How does a small protein get a grip on a surface crowded with charge? The site on our target, an ASCH domain-containing protein from Motilibacter rhizosphaerae, mixes acidic side chains and arginines with aromatic and aliphatic groups. Each polar group a binder covers gives up water and needs something in return. No experiments enter here: all structures and binding effects are computational predictions.

The target sequence is: MSRLELRPATRSGSGTRTERHFLDYVVDGQPWAARHRLDEVTPLGWGTADLARAAVAQLLVEAPPDLDGRVALYVCAECGDHLCGALTARVSRQDDVVTWSDFADTYWELDRWEHDPTAYVDWRAVRFSLPDYRRALAVALPG

Our starting minibinder, of 68 residues, is: QGELVRVVASNPKRDSVKAWREKDGQRRVVEIPVGEELYAREADDPDEVQVRYHIRWFYVPRADVEPL

Modelled complex:
Amino acid sequence: MSRLELRPATRSGSGTRTERHFLDYVVDGQPWAARHRLDEVTPLGWGTADLARAAVAQLLVEAPPDLDGRVALYVCAECGDHLCGALTARVSRQDDVVTWSDFADTYWELDRWEHDPTAYVDWRAVRFSLPDYRRALAVALPG
Amino acid sequence: QGELVRVVASNPKRDSVKAWREKDGQRRVVEIPVGEELYAREADDPDEVQVRYHIRWFYVPRADVEPL
């Protein structure tokens, strides 16, 4: 079992890049994005309260996945629109274990959802204890 | 991902460059505005670079990017 935390992170901005302050996934004490060299941001800690609640509910498997059966782990840092694309996973829940698996780039193109796992073929599934996972994700919720 | 690059046009009168990706046996082409700063990685072809744009990896000519 891995341990999830959420910690503040910054995606640096410039004249053409939007600076983003977000909550990043920290898995077993290590920032998950740094391990994987991502330029995307999580949907947590910078959007509206409704968007935060929707993202958390999907990560908890308490709402239907938004992206053709998959949940956005990371979204485009410029807009956050799921149609633009997201790094997604299948998020499943069984016997108080939450699993992230089957990672892909997911986007809407040619009037359909497309899932491209090519960059993630060697990414391993991650498993969390549901009570601890829920507690970690509550940090992203307002009030 | 590697390093940040800036999209430049080898023809200075253009305001975008063509970028492409291969999916399901089809080439898909987009235009990326000059001045975009994107994460890049090496492609198998030394005259090409891959850039991260809209949650996708696109090929661009190496001449159309410069390191930051």
């Amino acid at each position: 079992m891995s341990r999830l935390e959420l910690r503040p992170a910054t995606r640096s901005g410039s004249g053409t890049r939007t600076e983003r302050h977000f909550l990043d996934y920290v898995v077993d004490g290590q920032p998950w994005a740094a391990r994987h060299r991502l330029d995307e941001v999580t949907p947590l800690g910078w959007g509206t309260a409704d968007l935060a609640r929707a993202a958390v509910a999907q990560l908890l498997v308490e709402a239907p996945p938004d992206l053709d059966g998959r949940v956005a782990l990371y979204v485009c840092a410029e807009c956050g629109d799921h149609l633009c694309g997201a790094l997604t996973a299948r998020v499943s829940r069984q016997d108080d274990v939450v699993t992230w698996s089957d990672f892909a780039d997911t986007y809407w193109e040619l009037d359909r959802w497309e899932h491209d796992p090519t960059a993630y073929v060697d990414w391993r599934a991650v498993r969390f204890s549901l009570p601890d996972y829920r507690r970690a994700l509550a940090v992203a919720l307002p009030g | 991902q590697g390093e940040l690059v800036r999209v430049v046009a080898s023809n200075p009168k253009r305001d975008s460059v063509k970028a492409w990706r291969e999916k399901d046996g089809q080439r898909r082409v987009v235009e990326i505005p000059v001045g975009e700063e994107l994460y890049a990685r090496e492609a198998d072809d030394p005259d090409e670079v891959q850039v991260r744009y809209h949650i996708r990896w696109f090929y661009v000519p190496r001449a159309d990017v410069e390191p930051l």

Each mutant is built on, and compared with, the best design so far, which we call the current lead.

## Positions 37 and 56

The first mutant combines E37Q and R56F. The binder's Glu37 hydrogen-bonds to target Ser14 and rests against Arg17. Its Arg56 hydrogen-bonds to the target's Cys84 backbone, lies on Tyr107 and forms a salt bridge with Glu109. Is this mutant predicted to bind more tightly?

No, far more weakly, and we discard it. The model cannot place it reliably on the target. Phenylalanine can supply neither of arginine's polar bonds, a plausible cause, but the two swaps share the blame.

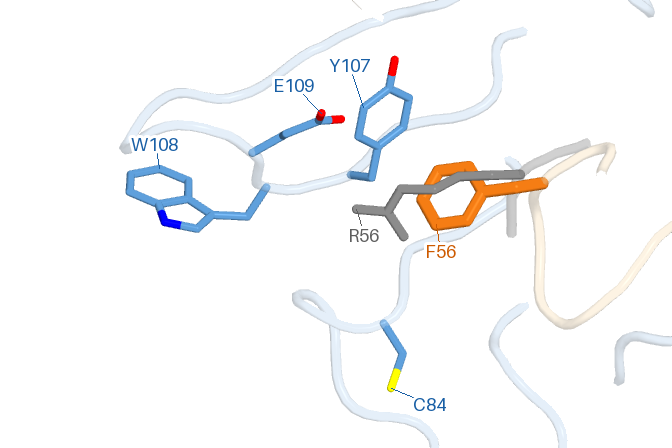
R56F is shown near target Cys84, Tyr107 and Glu109, with the old side chain gray, the new one orange and the target's residues blue. Throughout, dashed lines are the polar contacts of just the one model drawn; some don't hold up in repeat predictions, and the text doesn't count them.

## Position 39

The binder's Tyr39, on a strand, leans on target Asp39. Is Y39T likely to harm binding?

No, it is likely neutral, and the lead stands. Threonine only grazes the target's Arg37 and Asp39, which suggests that the ring contributes little.

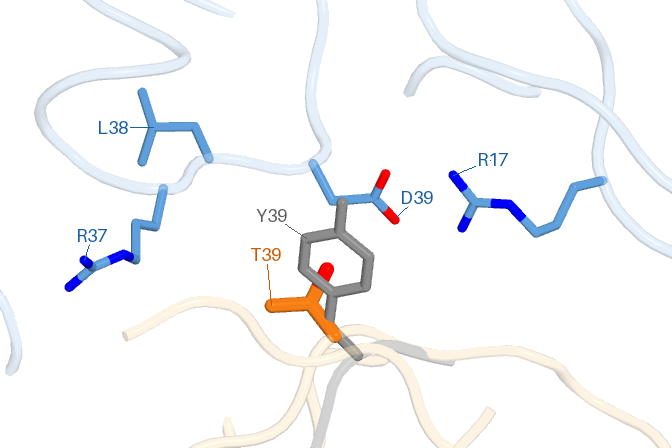
Y39T is shown with target Arg37, Leu38 and Asp39.

## Position 21

Arg21, on the binder's second strand, lies against target Tyr107, hydrogen-bonds to it and pairs with Glu109. What happens to predicted binding if we go with R21M?

It gets much weaker, so we keep arginine. No trustworthy pose emerges. Methionine is long and flexible too, so the missing ingredient is probably the charged, hydrogen-bonding tip.

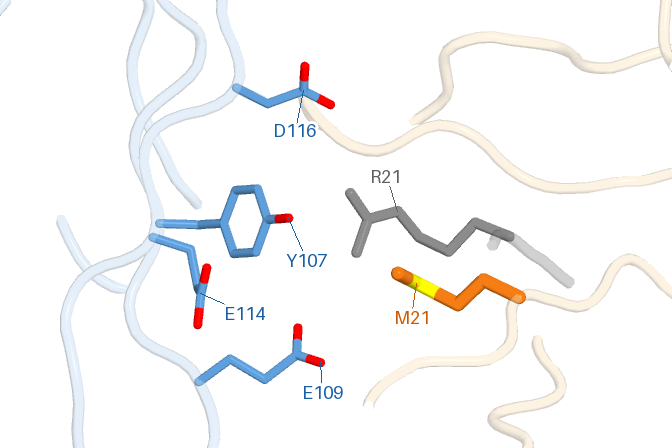
R21M is shown with target Tyr107, Glu109, Glu114 and Asp116.

## Position 52

The binder's strand residue Arg52 forms salt bridges with target Glu40 and Asp105 and a hydrogen bond with Tyr120. How would you characterise the impact of R52Y on the bound state?

The modelled bound state is destabilised, and arginine stays. The mutant's placement is uncertain, but a neutral tyrosine presumably cannot compensate two neighbouring carboxylates.

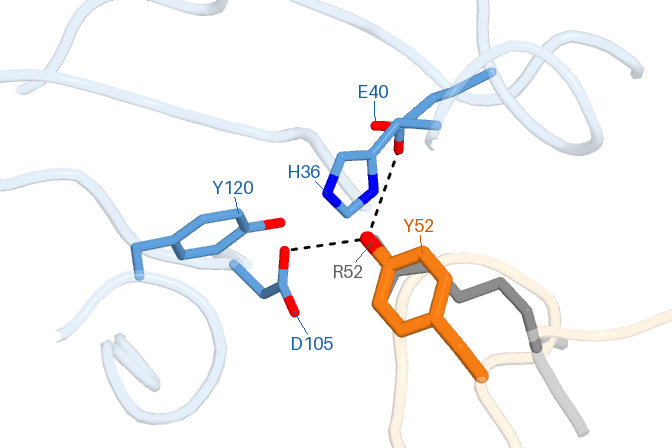
R52Y is shown with target Glu40, Asp105 and Tyr120.

## Position 55

Ile55, in a binder loop, nestles against target Glu40, Cys76, Gly85, Ala86 and Asp105. How would binding shift if the binder took on I55F?

It would probably strengthen, and this mutant becomes the current lead. Phenylalanine keeps those neighbours and also reaches the target's Tyr74, Val75 and Leu87. The ring seems to fill space that isoleucine leaves empty, enough to outweigh losing the hydrogen bond from binder Arg56 to target Cys84 in this model.

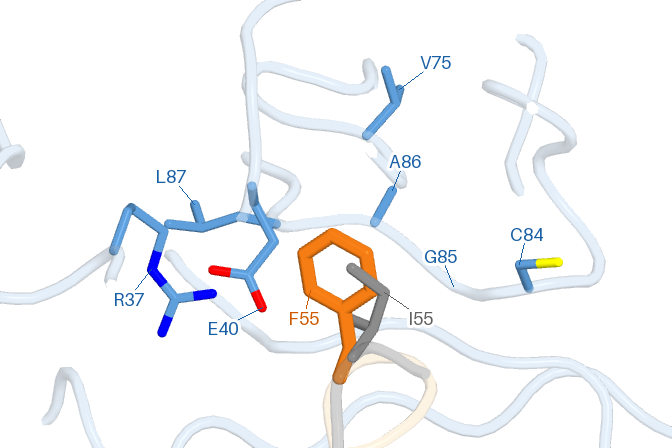
I55F is shown with target Glu40, Val75, Gly85, Ala86 and Leu87.

## Leucine at 55

The binder's Phe55 now spans that patch, from target Glu40 to Leu87. Would F55L likely compromise the hold on the target?

Yes, the predicted hold loosens, so phenylalanine remains. Leucine touches target Glu40, Cys76, Gly85 and Ala86 but misses Tyr74, Val75, Leu87 and Asp105. Being greasy is apparently not enough, and size and shape matter too.

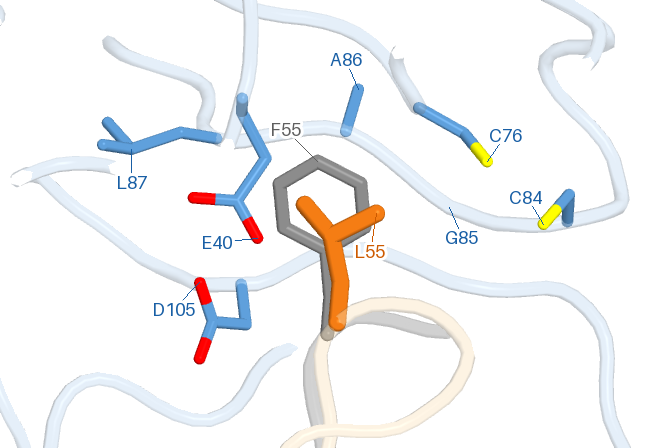
F55L is shown with target Glu40, Cys76, Gly85, Ala86 and Leu87.

## Positions 28 and 54

Now take R28Y with H54A. The binder's Arg28 lies on target Glu109 and Leu110 and pairs with Glu109 and Glu114, though it is near the positive Arg112. Its loop residue His54 rests on target Cys84. Do we expect tighter binding than the current lead's?

No, predicted binding is essentially unchanged, and neither swap is kept. Both new side chains make only glancing contact. The binder shifts, its Lys23 pairing with target Glu109 and joining its Asp24 against Leu110, while its Glu37 and Tyr39 lose their contacts. Gains and losses may simply cancel.

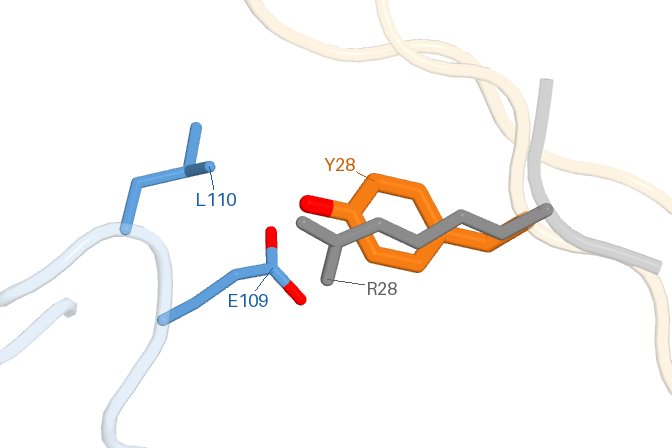
R28Y is shown with target Glu109 and Leu110, the old binder laid onto the new pose.

## Positions 36 and 63

Neither Glu36, on a binder strand, nor Ala63, in a binder loop, has a steady target contact. Is E36D together with A63E likely to be harmful?

No, it is likely beneficial, and both swaps enter the lead. Asp36 forms a salt bridge with target Arg17, while Glu63 stays clear of the target. The pose also moves: binder Leu4 and Glu37 meet target Arg37, binder Arg41 hydrogen-bonds to Thr118, and binder Arg28 leaves Glu109 and the repulsive Arg112. The new seating may explain the gain, but we cannot credit either swap alone.

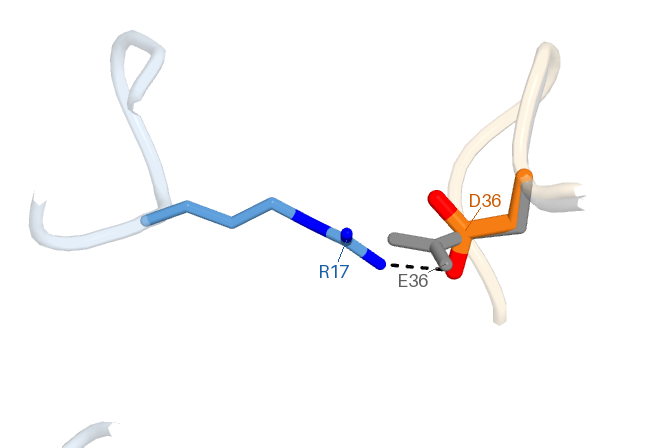
E36D is shown with target Arg17, the old binder laid onto the new pose.

## Arginine at 55

The binder's Phe55 touches two target acids, Glu40 and Asp105, as well as Val75, Cys76, Gly85, Ala86 and Leu87. What happens to predicted binding with F55R?

It gets far weaker, and the lead is unchanged. The model finds no dependable pose. Despite the acids, much of this patch is nonpolar, and stripping water from a charge there probably costs more than it returns.

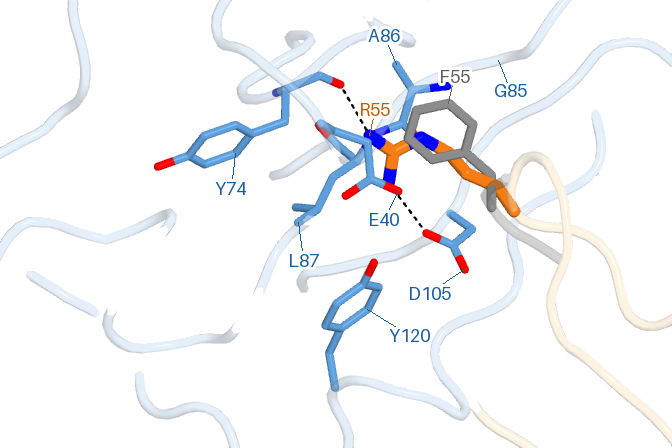
F55R is shown with target Glu40, Tyr74, Leu87 and Asp105.

## Position 4

Leu4, on the binder's first strand, sits against target Arg37. What does L4F do to the bound state?

The computed bound state is stabilised, giving us a new lead. Phenylalanine has the same partner, so the contacts alone don't explain the gain. An aromatic face can attract arginine's flat, positive tip in a way leucine cannot, which may be the reason.

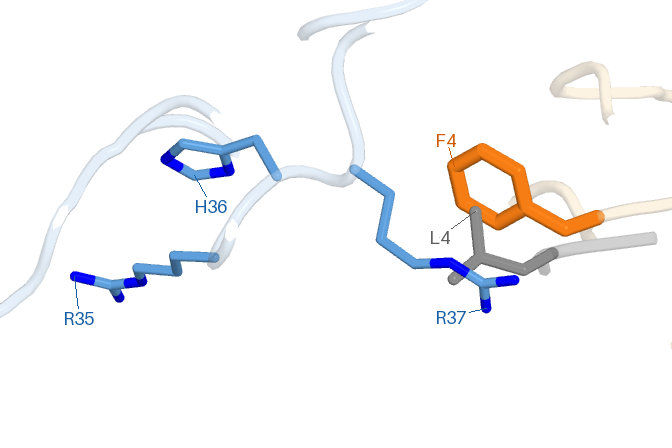
L4F is shown with target Arg35, His36 and Arg37.

## Positions 36 and 56

Consider two conservative swaps, D36N and R56K. In the current lead, Asp36 only brushes target Arg17, while Arg56 engages the target's Cys84 backbone, Tyr107 and Glu109. How would binding shift?

It would likely weaken a great deal, so both are dropped. Asn36 skims target Thr16, and Lys56 keeps only the contact with Tyr107. The binder moves, and its Phe4 slides from target Arg37 to Asp39. Lysine may lack the broad tip needed to serve several partners, though the lost charge at 36 could also contribute.

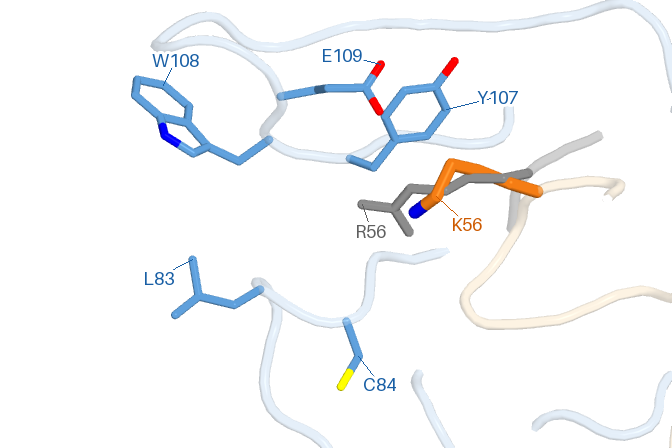
R56K is shown with target Cys84, Tyr107 and Glu109.

## Positions 37 and 68

The binder's Glu37 and terminal Leu68 each make only faint contact with target Arg37. Would E37W with L68Y likely compromise the hold?

Yes, the predicted hold weakens, and we keep neither. Trp37 finds no steady partner, and Tyr68 still hardly reaches target Arg37. Removing an acid near that arginine might matter, but these contacts leave the cause open.

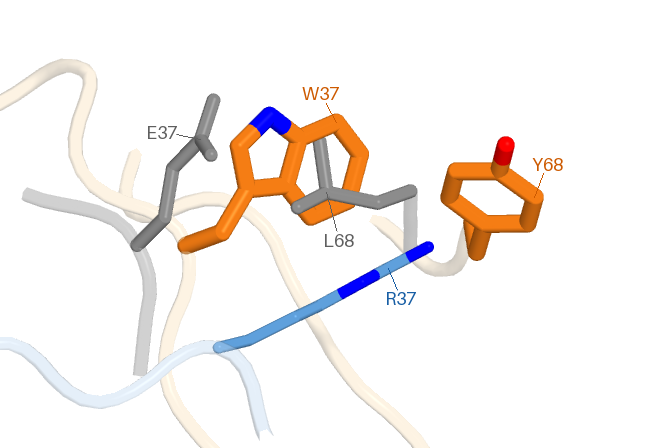
L68Y and E37W are shown with target Arg37.

## Positions 23 and 50

The next mutant carries K23V and Q50E, both on strands. The binder's Lys23 lies on target Leu110 and pairs with Glu114, but is close to the like-charged Arg112. Its Gln50 has no steady target contact. Is binding predicted to be tighter?

Yes, it is, and both swaps join the lead. Val23 fits against target Glu109 and Leu110, while Glu50 remains out of contact. Nonpolar packing and relief from repulsion may outweigh the lost salt bridge, although the extra negative charge at 50 could help from a distance.

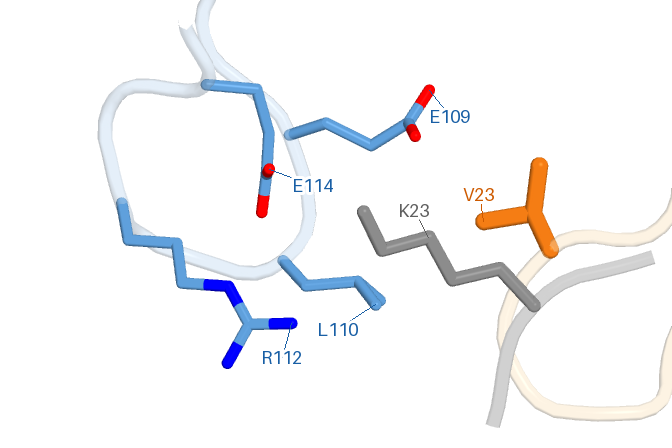
K23V is shown with target Glu109, Leu110, Arg112 and Glu114.

## Position 67

Pro67, on the binder's last strand, makes no lasting contact with the target. Is P67R likely to hurt?

No, it is likely neutral, and proline stays. Arginine finds no partner either, as we might expect away from the interface. A salt bridge appears between binder Glu37 and target Arg37, without a clear predicted benefit.

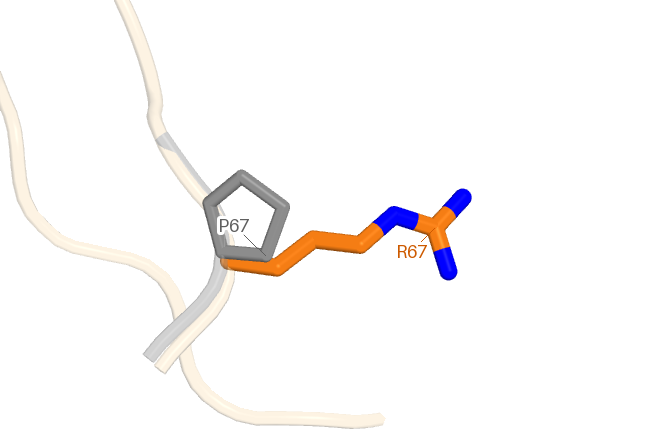
P67R is shown with no target residue close enough to draw.

## Positions 4 and 55

The binder's Phe4 lies on target Arg37, and its Phe55 covers the patch around Gly85. What happens to predicted binding if we go with F4Q and F55I?

It gets much weaker, so both rings remain. Gln4 hydrogen-bonds to target Arg37, while Ile55 touches Tyr107 but loses Val75, Cys76 and Leu87. Binder Trp57 also loses its hydrogen bond to target Thr118, and new polar contacts elsewhere do not compensate. Isoleucine's earlier showing suggests that position 55 accounts for some of the loss, but we cannot say how much.

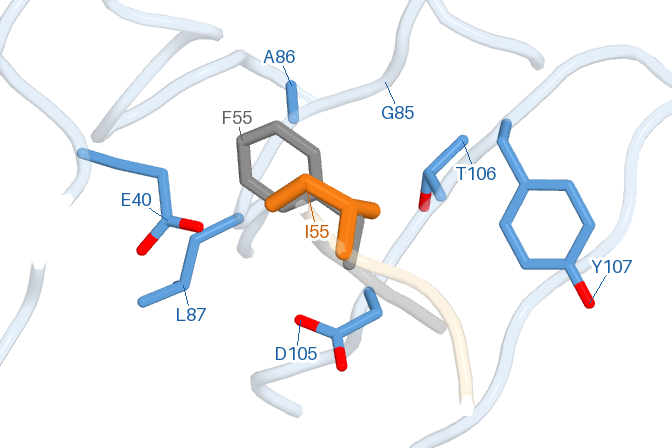
F55I is shown with target Glu40, Gly85, Ala86, Asp105 and Tyr107.

## Positions 1 and 18

The binder's Gln1 just brushes target Val121, and its strand residue Lys18 has no steady target contact. How would you describe the impact of Q1P with K18P on the bound state?

The modelled bound state is essentially unaltered, and the lead stands. Pro1 grazes target Asp122, and Pro18 has no partner. Proline often disrupts strands, but these peripheral positions seem to tolerate it.

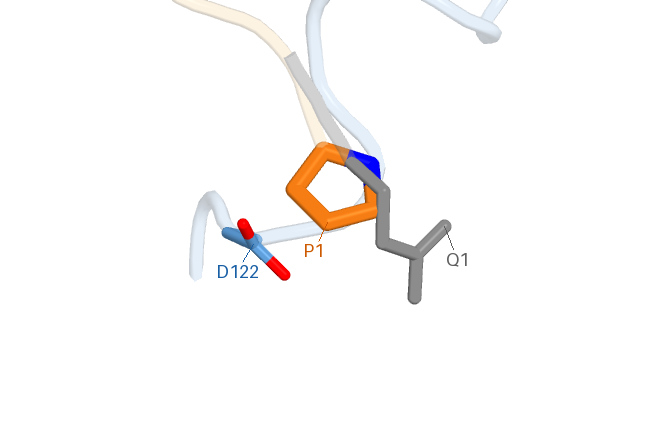
Q1P is shown with target Asp122.

## Methionine at 39

In the current lead, binder Tyr39 rests on target Ala119. How would binding shift with Y39M?

It would probably not shift, so tyrosine stays. Methionine rests on the same alanine. Together with the earlier threonine, this suggests an undemanding position.

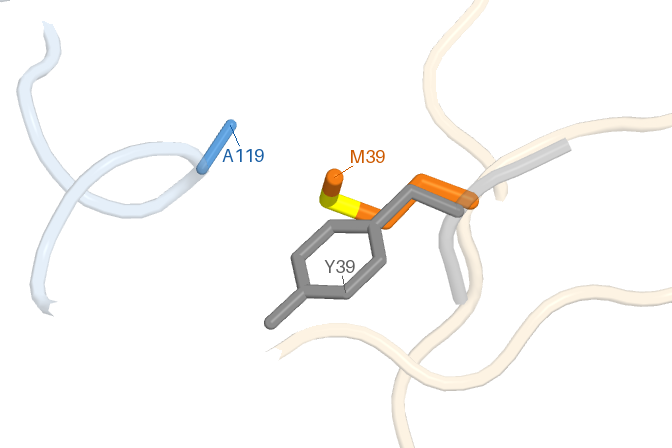
Y39M is shown with target Ala119.

## Position 24

Asp24, in a binder loop, lies against target Leu110. Would D24E likely compromise the hold?

That is unlikely, as the predicted hold stays about the same, and we keep aspartate. Glutamate retains the charge and the Leu110 contact, and its extra carbon apparently adds nothing useful.

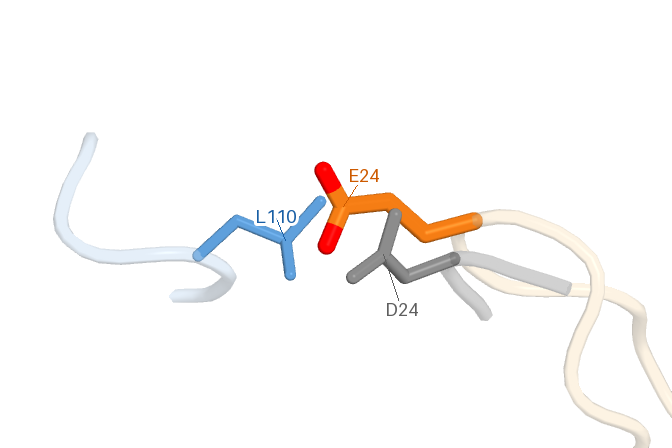
D24E is shown with target Leu110.

## Leucine at 4

The binder's Phe4 still lies against target Arg37. Is the F4L mutant predicted to bind more tightly than the current lead?

No, it is predicted to bind more weakly, and phenylalanine stays. Leucine still touches target Arg37, and binder Tyr39 gains a contact with His36. This reversal mirrors L4F and supports the idea that the arginine prefers an aromatic face.

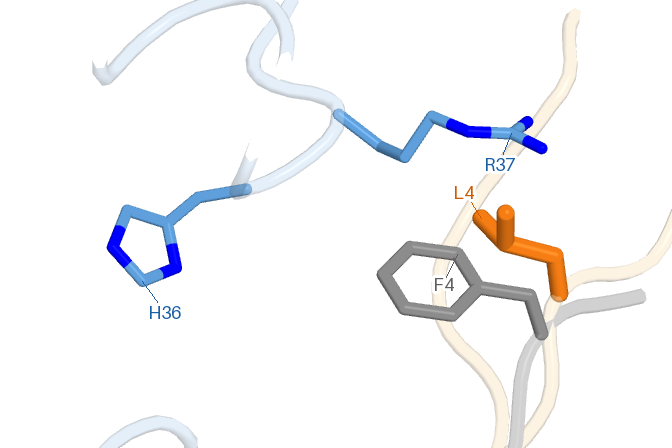
F4L is shown with target His36 and Arg37.

## What this target asks of a binder

The best design carries L4F, K23V, E36D, Q50E, I55F and A63E. It is predicted to bind far better than the start, with a confidently modelled interface.

Its sequence is: QGEFVRVVASNPKRDSVKAWREVDGQRRVVEIPVGDELYAREADDPDEVEVRYHFRWFYVPREDVEPL

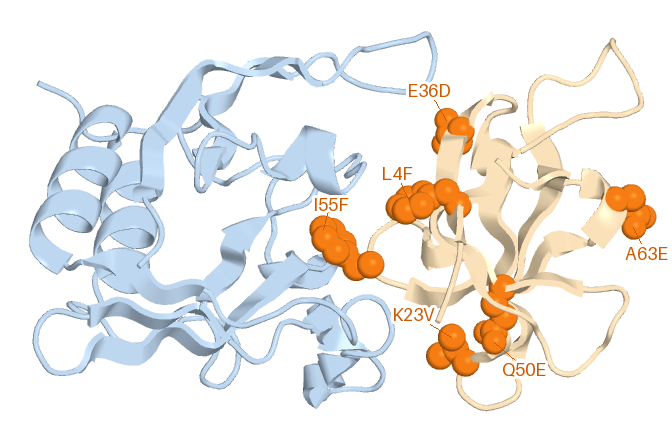
The whole final complex is shown with the target pale blue, the binder pale orange and the side chains that differ from the start as orange spheres.

The predictions favor arginines facing the target's acids and tyrosines: binder Arg21 at Tyr107 and Glu109, Arg52 at Glu40, Asp105 and Tyr120, and Arg56 at the Cys84 backbone, Tyr107 and Glu109. The case for Arg56 is less direct, since it is only ever replaced alongside another swap.

They also favor aromatic rings at two binder positions, with Phe55 filling the patch around target Val75, Cys76, Gly85, Ala86 and Leu87, and Phe4 lying on target Arg37. A compact nonpolar Val23 by target Leu110 and an acidic Asp36 by Arg17 look useful, though each arrives with a second swap. Binder Arg41 and Trp57 add hydrogen bonds to target Thr118, but their importance is untested. Positions 1, 18, 24, 39 and 67 tolerate the substitutions tried.

The predictions argue against neutralising the binder's Arg21 or Arg52, against trading either phenylalanine for a smaller aliphatic side chain, and against placing a positive charge at 55, however inviting the nearby acids look.